User: The target is the DUF1488 domain-containing protein from Chlorobaculum thiosulfatiphilum.

Target sequence: MLFATKNKKNAMNITFSGKFAVNSQAFGINFEAVVNGNSVICSVSTDALQDIDPSNPYDTVEQQFRANQSSFEAIAEQKIRSGALSPVVITSCDVGNTENL

Starting antibody Fv, numbered sequentially along each chain: VH: QVQLQQPGAELVKPGASVKVSCKASGYTFTLYNIYWVKQRPGQGLEWIGRISPELGAANYNQKFKGKATLTVDKSSSTAYMQLSSLTSEDSAVYYCAIRVYGIPGLLDYWGQGTSVTVSS VL: DIVMTQSQKFMSTSVGDRVSVTCKASQNIKNAVAWYQQKPGQSPKALIYSASKRFSGVPDRFTGSGSGTDFTLTISNVQSEDLAEYFCQQDYNDIYTFGAGTKLELK

Folding the sequences together gives this model.
């Protein structure tokens, strides 16, 4: 059995609780990731909500988030694995880059 | 047929406030954030902030917190920007703009601008 | 705040020339750059988004390039109607900042 003893990098355990809320004092939706058992707040702006699927706009930010929740969760996971710290912010730039995936 | 109609000019005194309107038509008002941009001659463009007509919530450039207040009136499809405690530094053209094409970071439709002049 | 610097306030050119307008970001902003054209008495008009993509209806003589911190708008075969002011803009953190502008003038 071969171990990489100097390699401290472990695969992160990232899941999503499914909890989200419109932040009435902020500009978007907050949702929860669970990273190695710890709660991490993710945030998606109203601009990112508008940009994720521009062909299918919904009437509210909640509807837009629900319809695209798995996409925002995938973006959040990618950012967390790339070293983003809480709060993990999803912007229009992040949404535009994932259209190439 | 997207239109953002702004008054052409406002003449105001130092220390007063002014409220600049932006009347939207040709699209569903609540679907798109409204952006406000300041332009002084020789100073270029400065983003002031944006407002979600659905939420009535605004996000500001930190430089304009306390100077600008963004509001909307859904019933008239009109956005407003109020500038308070006016000084000569507030003399500028002010634009409202939207992102109607859903393109990240692109302000693709602009009002014609309101020239605010602060003079004693 | 992310500062966008357009180091040239004025650039002189001739019809038919190739000219490049530069813009530098104070930090890595990936490709989160737009370019606008503004003629006197008019509102800004969108030219380029995502650093290199042309907005609808923009002639192909306008090209954008760069990533990270250094960005360029190139106008090949300059026409008289291209004599305008050009602004770069970033939106990396959903906070918008603009360059101070570059005026393109006839030589």
């Amino acid at each position: 059995m071969l171990f990489a003893t100097k390699n401290k990098k472990n695969a992160m355990n990232i899941t999503f609780s499914g909890k989200f809320a419109v932040n009435s004092q902020a500009f978007g939706i907050n949702f929860e990731a669970v990273v190695n058992g710890n709660s991490v707040i993710c945030s998606v702006s109203t601009d990112a909500l508008q940009d994720i699927d521009p062909s299918n706009p919904y009437d509210t930010v909640e509807q837009q988030f629900r319809a695209n929740q798995s996409s925002f969760e995938a973006i959040a996971e990618q950012k967390i694995r790339s070293g983003a710290l809480s709060p993990v912010v999803i912007t229009s730039c992040d949404v535009g880059n994932t259209e190439n995936l | 047929q997207v239109q953002l109609q702004q008054p052409g000019a406002e003449l105001v005194k130092p220390g007063a406030s002014v409220k600049v309107s932006c009347k939207a038509s040709g699209y569903t008002f609540t679907l798109y954030n409204i952006y406000w941009v300041k332009q002084r001659p020789g100073q270029g463009l400065e983003w002031i902030g944006r407002i979600s007509p659905e939420l009535g919530a605004a996000n500001y450039n930190q430089k304009f917190k306390g100077k600008a207040t963004l509001t909307v009136d859904k019933s008239s499809s009109t956005a407003y920007m109020q500038l308070s405690s006016l000084t000569s530094e507030d003399s500028a053209v002010y634009y409202c703009a939207i992102r109607v094409y859903g393109i990240p970071g692109l302000l693709d439709y602009w009002g014609q601008g309101t020239s605010v002049t602060v003079s004693s | 705040d992310i500062v966008m610097t357009q180091s040239q306030k004025f650039m002189s050119t001739s019809v038919g020339d190739r000219v490049s307008v530069t813009c530098k970001a104070s930090q890595n902003i990936k490709n989160a750059v737009a370019w606008y054209q503004q003629k006197p008495g008019q509102s800004p008009k969108a030219l380029i988004y995502s650093a290199s993509k042309r907005f609808s209806g923009v002639p192909d003589r306008f090209t954008g390039s760069g990533s990270g911190t250094d960005f360029t708008l190139t106008i090949s075969n300059v026409q008289s109607e291209d004599l305008a002011e050009y602004f770069c803009q970033q939106d990396y953190n959903d906070i918008y900042t603009f360059g101070a502008g570059t005026k393109l003038e006839l030589k």

All structures and substitution effects here are inferred from computational prediction, not measured.

What does heavy N33T/E54V/R99K do in the first round?

Expert: It is predicted to impair binding. Originally, heavy N33 hydrogen-bonds to target T46 and D47, heavy E54 to the backbone of target V61, and heavy R99 forms salt bridges with target D47 and D51. The variant cannot be placed reliably, so its contacts are unknown. The starting design remains the reference.

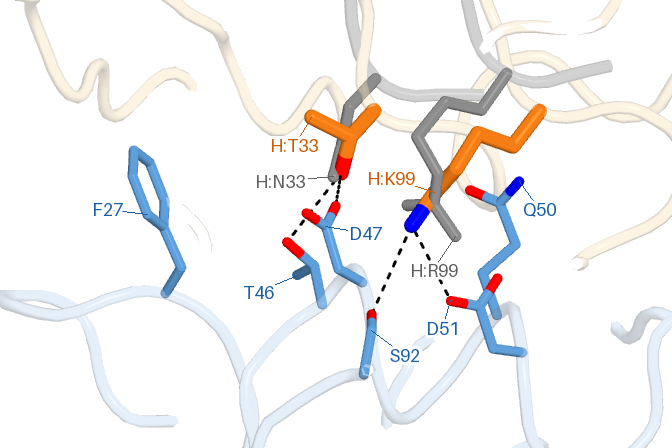
Heavy N33T/R99K near target T46, D47 and D51, with old side chains gray, new ones orange and target residues blue. Dashes in these pictures mark polar contacts in a single prediction; a bond that most other predictions lack is treated as absent in the text.

User: What about heavy Y101L with light D91H?

Expert: The pair is expected to help greatly and becomes the reference. Light D91 only grazes target S92, whereas histidine packs against target C93. Light Y96 gains a hydrogen bond to target D47, while heavy R99 stops packing there. Heavy 101 makes no steady contact before or after. Replacing a charge with a ring may improve the fit, but neither substitution is tested alone.

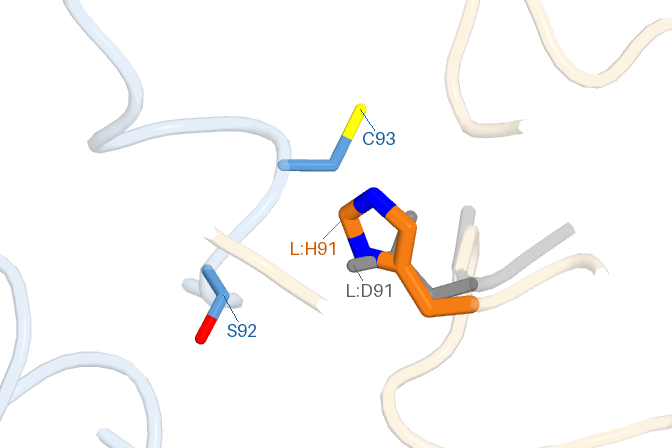
Light D91H beside target S92 and C93.

User: And heavy N33T/A58P/R99K?

Expert: This is predicted to impair binding severely. Heavy T33 still rests on target F27 but lacks asparagine's hydrogen bonds to T46 and D47. Heavy K99 keeps the salt bridge to target D51 but loses a backbone hydrogen bond to Q50. Heavy 58 stays peripheral. The missing polar links may explain the drop.

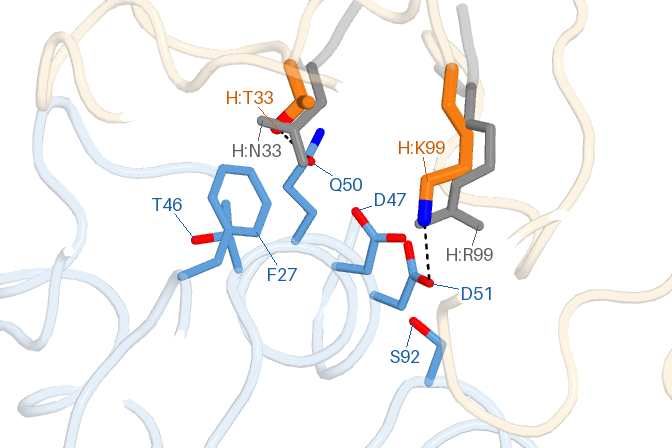
Heavy N33T/R99K around target F27, T46, D47, Q50 and D51.

User: How does heavy E54V/A58P/R99K fare?

Expert: It is expected to hurt badly. In the reference, heavy E54 holds target T60 and V61, and heavy R99 engages target Q50 and D51. No dependable arrangement emerges to show which contacts survive.

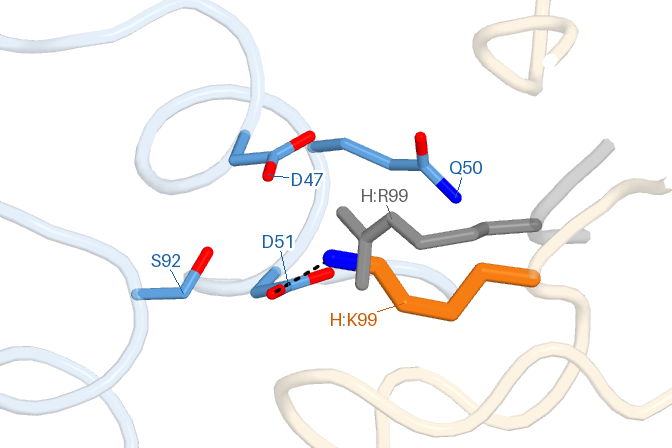
Heavy R99K near target D47, Q50 and D51.

User: What about heavy E54V alone?

Expert: By itself, it is predicted to impair binding sharply. Glutamate packs against target T60 and V61 and hydrogen-bonds to the V61 backbone. Valine's short, nonpolar side chain cannot make that bond and merely brushes this loop. Heavy Y32 also loses its packing against target Q50, as does light H91 against target C93.

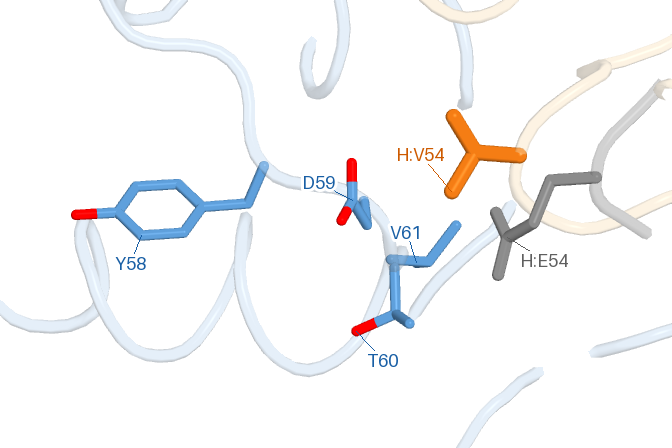
Heavy E54V beside target Y58, D59, T60 and V61.

User: And heavy N33T/E54V?

Expert: Together they are expected to hurt considerably. Both positions lose their hydrogen bonds, leaving heavy T33 skimming target Q50 and heavy V54 skimming target D59 and T60. The antibody shifts and gains contacts elsewhere, but heavy Y32 and R99 lose their hold on target Q50.

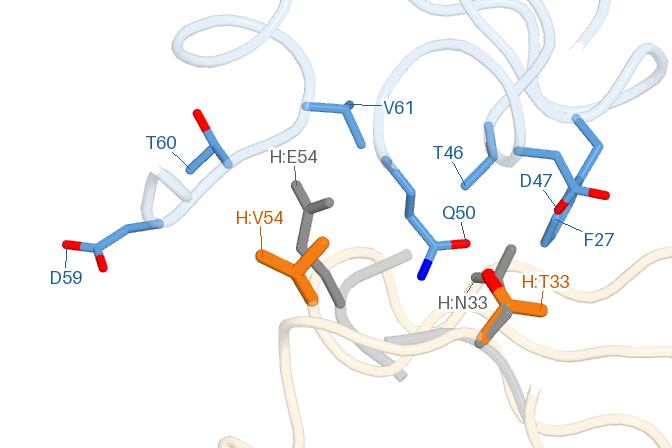
Heavy N33T/E54V with target T46, D47, Q50, D59, T60 and V61.

User: What happens with heavy I51Y/E54V/A58P?

Expert: This combination is predicted to improve binding and becomes the reference. Heavy V54 lacks glutamate's hydrogen bond but here preserves the packing against target T60 and V61. Heavy 51 loses its faint touch on target F27, while heavy 58 keeps its own. Heavy S52 and L55 now meet target T46, and heavy N33 trades packing on target F27 for a backbone hydrogen bond to Q50. Tyrosine and proline may reshape the binder's loop to accommodate valine, though their roles cannot be separated.

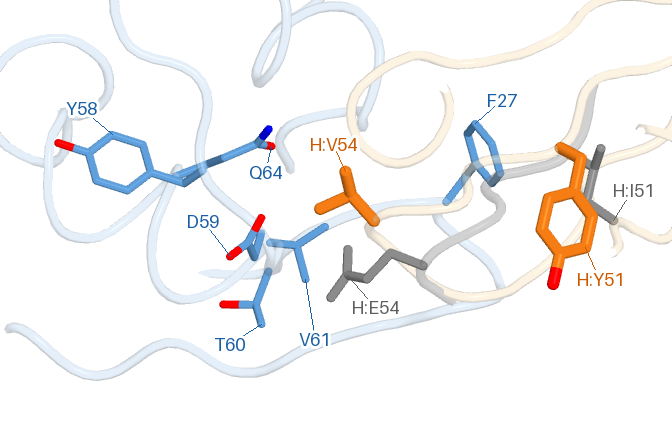
Heavy I51Y/E54V with target F27, T60 and V61.

User: What does heavy N33H do?

Expert: It is expected to hurt substantially. Histidine loses asparagine's hydrogen bond to target T46, yet packs against T46, D47 and Q50 and bonds to the latter two. Heavy S52 stops packing on target T46, and heavy V54 on target T60. The ring may crowd its neighbors, but the contacts do not clearly explain so large a loss.

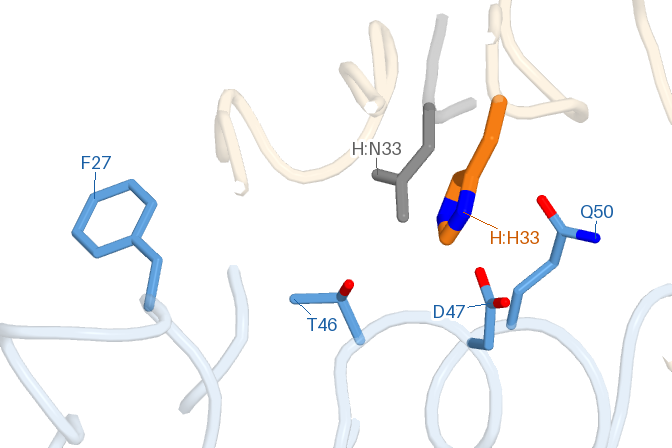
Heavy N33H among target F27, T46, D47 and Q50.

User: And heavy N33T?

Expert: Threonine is predicted to improve binding and is carried forward. It gives up hydrogen bonds to target T46 and D47, keeps the backbone bond to Q50 and adds another bond to Q50. Heavy S52 and L55 stop packing on target T46. A small hydroxyl side chain seems to suit this spot, although its presence in earlier losing combinations suggests that context matters.

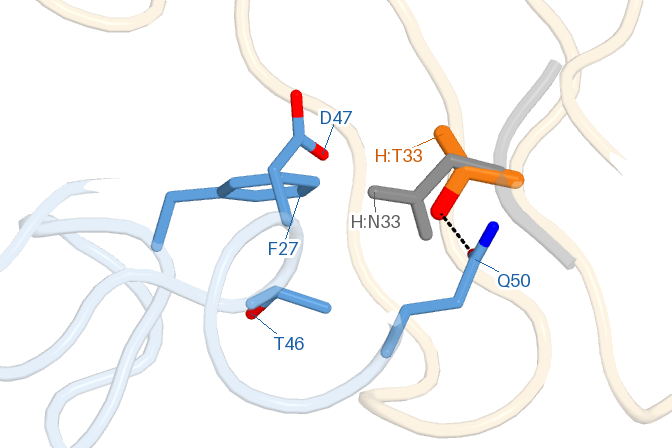
Heavy N33T among target F27, T46, D47 and Q50.

User: How about heavy R99K with light N31D?

Expert: That is expected to hurt. Lysine retains the salt bridge to target D51, but the backbone hydrogen bond to Q50 disappears, hinting that charge alone cannot replace arginine. Light 31 has no lasting contact in either form, though it could still contribute.

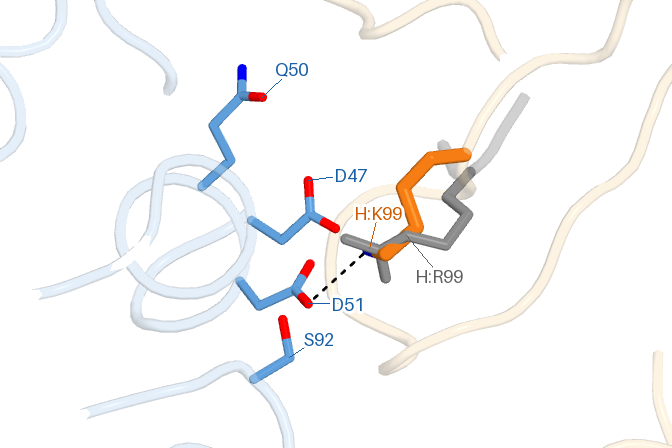
Heavy R99K beside target Q50 and D51.

User: What of heavy Y32I/R99G with light Y96R?

Expert: These are predicted to impair binding severely. They replace side chains engaging target Q50, D51 and D47, respectively, and the variant has no trustworthy placement. Glycine cannot form arginine's salt bridge, but no single substitution can be blamed.

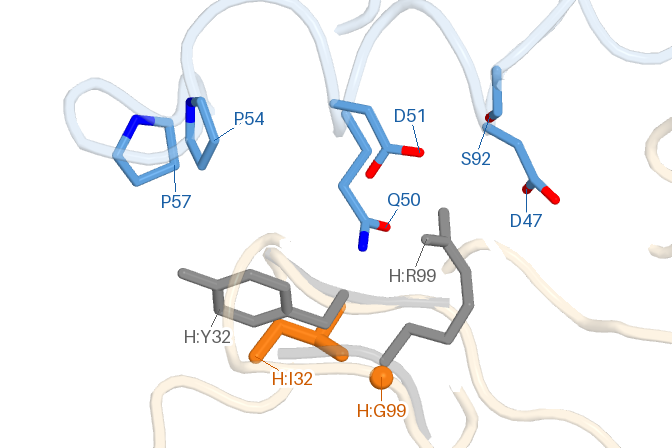
Heavy Y32I/R99G overlaid on the reference pose, near target D47, Q50 and D51.

User: And heavy L31R/T33N/V54E?

Expert: This round is expected to hurt. Heavy R31 exchanges leucine's packing on target P57 for a salt bridge to D59. Heavy N33 bonds to target T46 and D47 instead of Q50, and heavy E54 packs like valine without recovering its hydrogen bond. Heavy L55 loses contact with target S24 and V61, so lost packing may outweigh the new polar links.

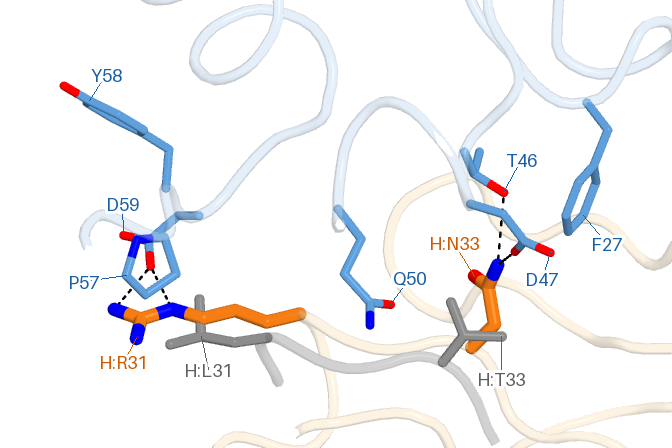
Heavy L31R/T33N with target T46, D47, Q50, P57 and D59.

User: What about heavy Y32T with light H91I?

Expert: They are predicted to impair binding greatly. The original rings lie against target Q50 and C93, respectively. Branched side chains may fit those surfaces poorly, but the modelled complex is too uncertain to tell.

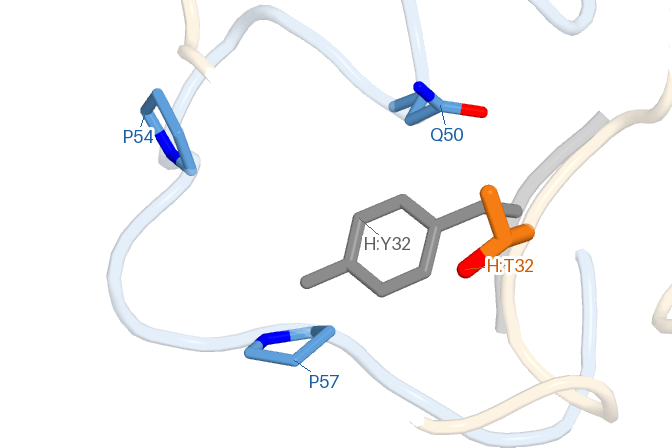
Heavy Y32T overlaid on the reference pose, near target Q50, P54 and P57.

User: And heavy S52A with light N31D?

Expert: Predicted binding is essentially unchanged, so the reference stays. Alanine packs against target F27 as serine does, suggesting the hydroxyl is dispensable. Heavy V54 adds contact with target D59 and a backbone bond to V61, without evident benefit. Light 31 again makes no steady contact, which points toward heavy R99K as the likelier problem in their earlier pairing.

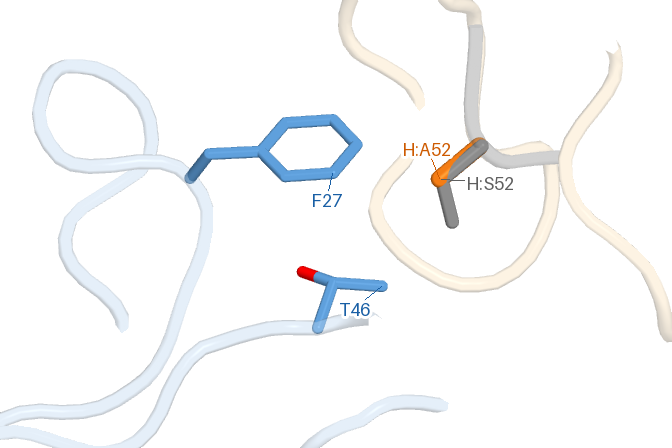
Heavy S52A beside target F27 and T46.

User: How does heavy P58L with light Y92D/Y96F fare?

Expert: It is expected to hurt badly. Light D92 loses tyrosine's backbone hydrogen bond to target T91 and its packing on C93. Light F96 lacks the hydroxyl that bonds to target D47. The antibody shifts, heavy 58 brushes target S24 instead of F27, and heavy R50 and S52 stop packing on target F27. Any of these changes could contribute.

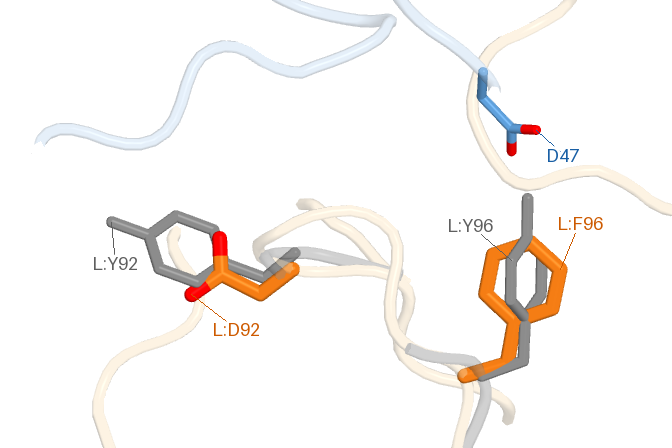
Light Y92D/Y96F near target D47, with the reference overlaid on the variant's pose.

User: And heavy L31F with light Y96D?

Expert: This pair is predicted to impair binding sharply. In the reference, heavy L31 rests on target P57 and light Y96 bonds to target D47, but the variant yields no reliable complex. Aspartate might repel target D47, and phenylalanine might be too bulky.

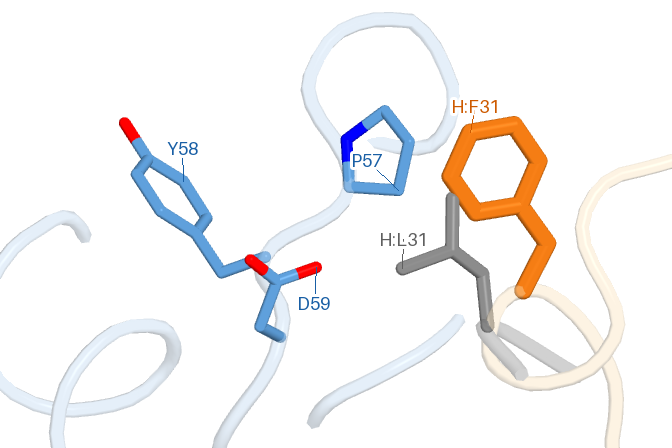
Heavy L31F overlaid on the reference pose, near target P57, Y58 and D59.

User: Which design comes out best, and what does this target want?

Expert: The best carries heavy N33T/I51Y/E54V/A58P/Y101L and light D91H, and is predicted to bind far better than the start.

Its sequence: VH: QVQLQQPGAELVKPGASVKVSCKASGYTFTLYTIYWVKQRPGQGLEWIGRYSPVLGAPNYNQKFKGKATLTVDKSSSTAYMQLSSLTSEDSAVYYCAIRVLGIPGLLDYWGQGTSVTVSS VL: DIVMTQSQKFMSTSVGDRVSVTCKASQNIKNAVAWYQQKPGQSPKALIYSASKRFSGVPDRFTGSGSGTDFTLTISNVQSEDLAEYFCQQHYNDIYTFGAGTKLELK

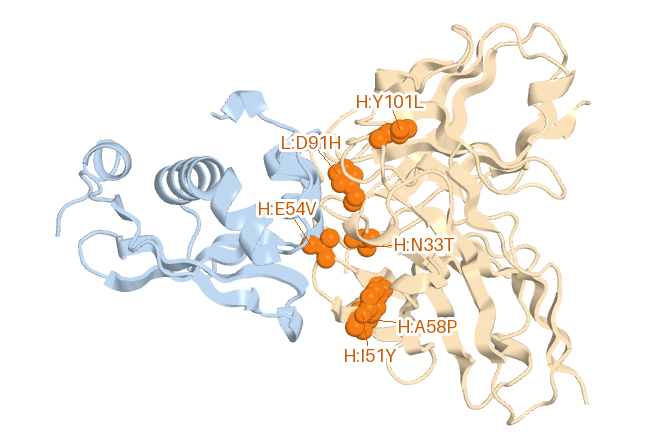
The final complex, with the target pale blue, the binder pale orange and side chains differing from the start as orange spheres.

The predictions favor positive charges and hydrogen-bond donors facing the target's acids: heavy R99 at target D51, and heavy R50, heavy Y35 and light Y96 at target D47. Target Q50 suits aromatic heavy Y32 and small, polar heavy T33.

Around this center, they favor close packing: heavy L31 on target P57, a small residue at heavy 52 on target F27, heavy V54 and L55 on target V61, and the rings of light H91 and Y92 on target C93. Heavy V54 is favored only alongside heavy Y51 and P58, so these are best kept together.

They disfavor histidine at heavy 33 and heavy E54V alone. Combinations replacing heavy L31, Y32 or R99, or light H91, Y92 or Y96, also fare worse, although none of those replacements is tested in isolation.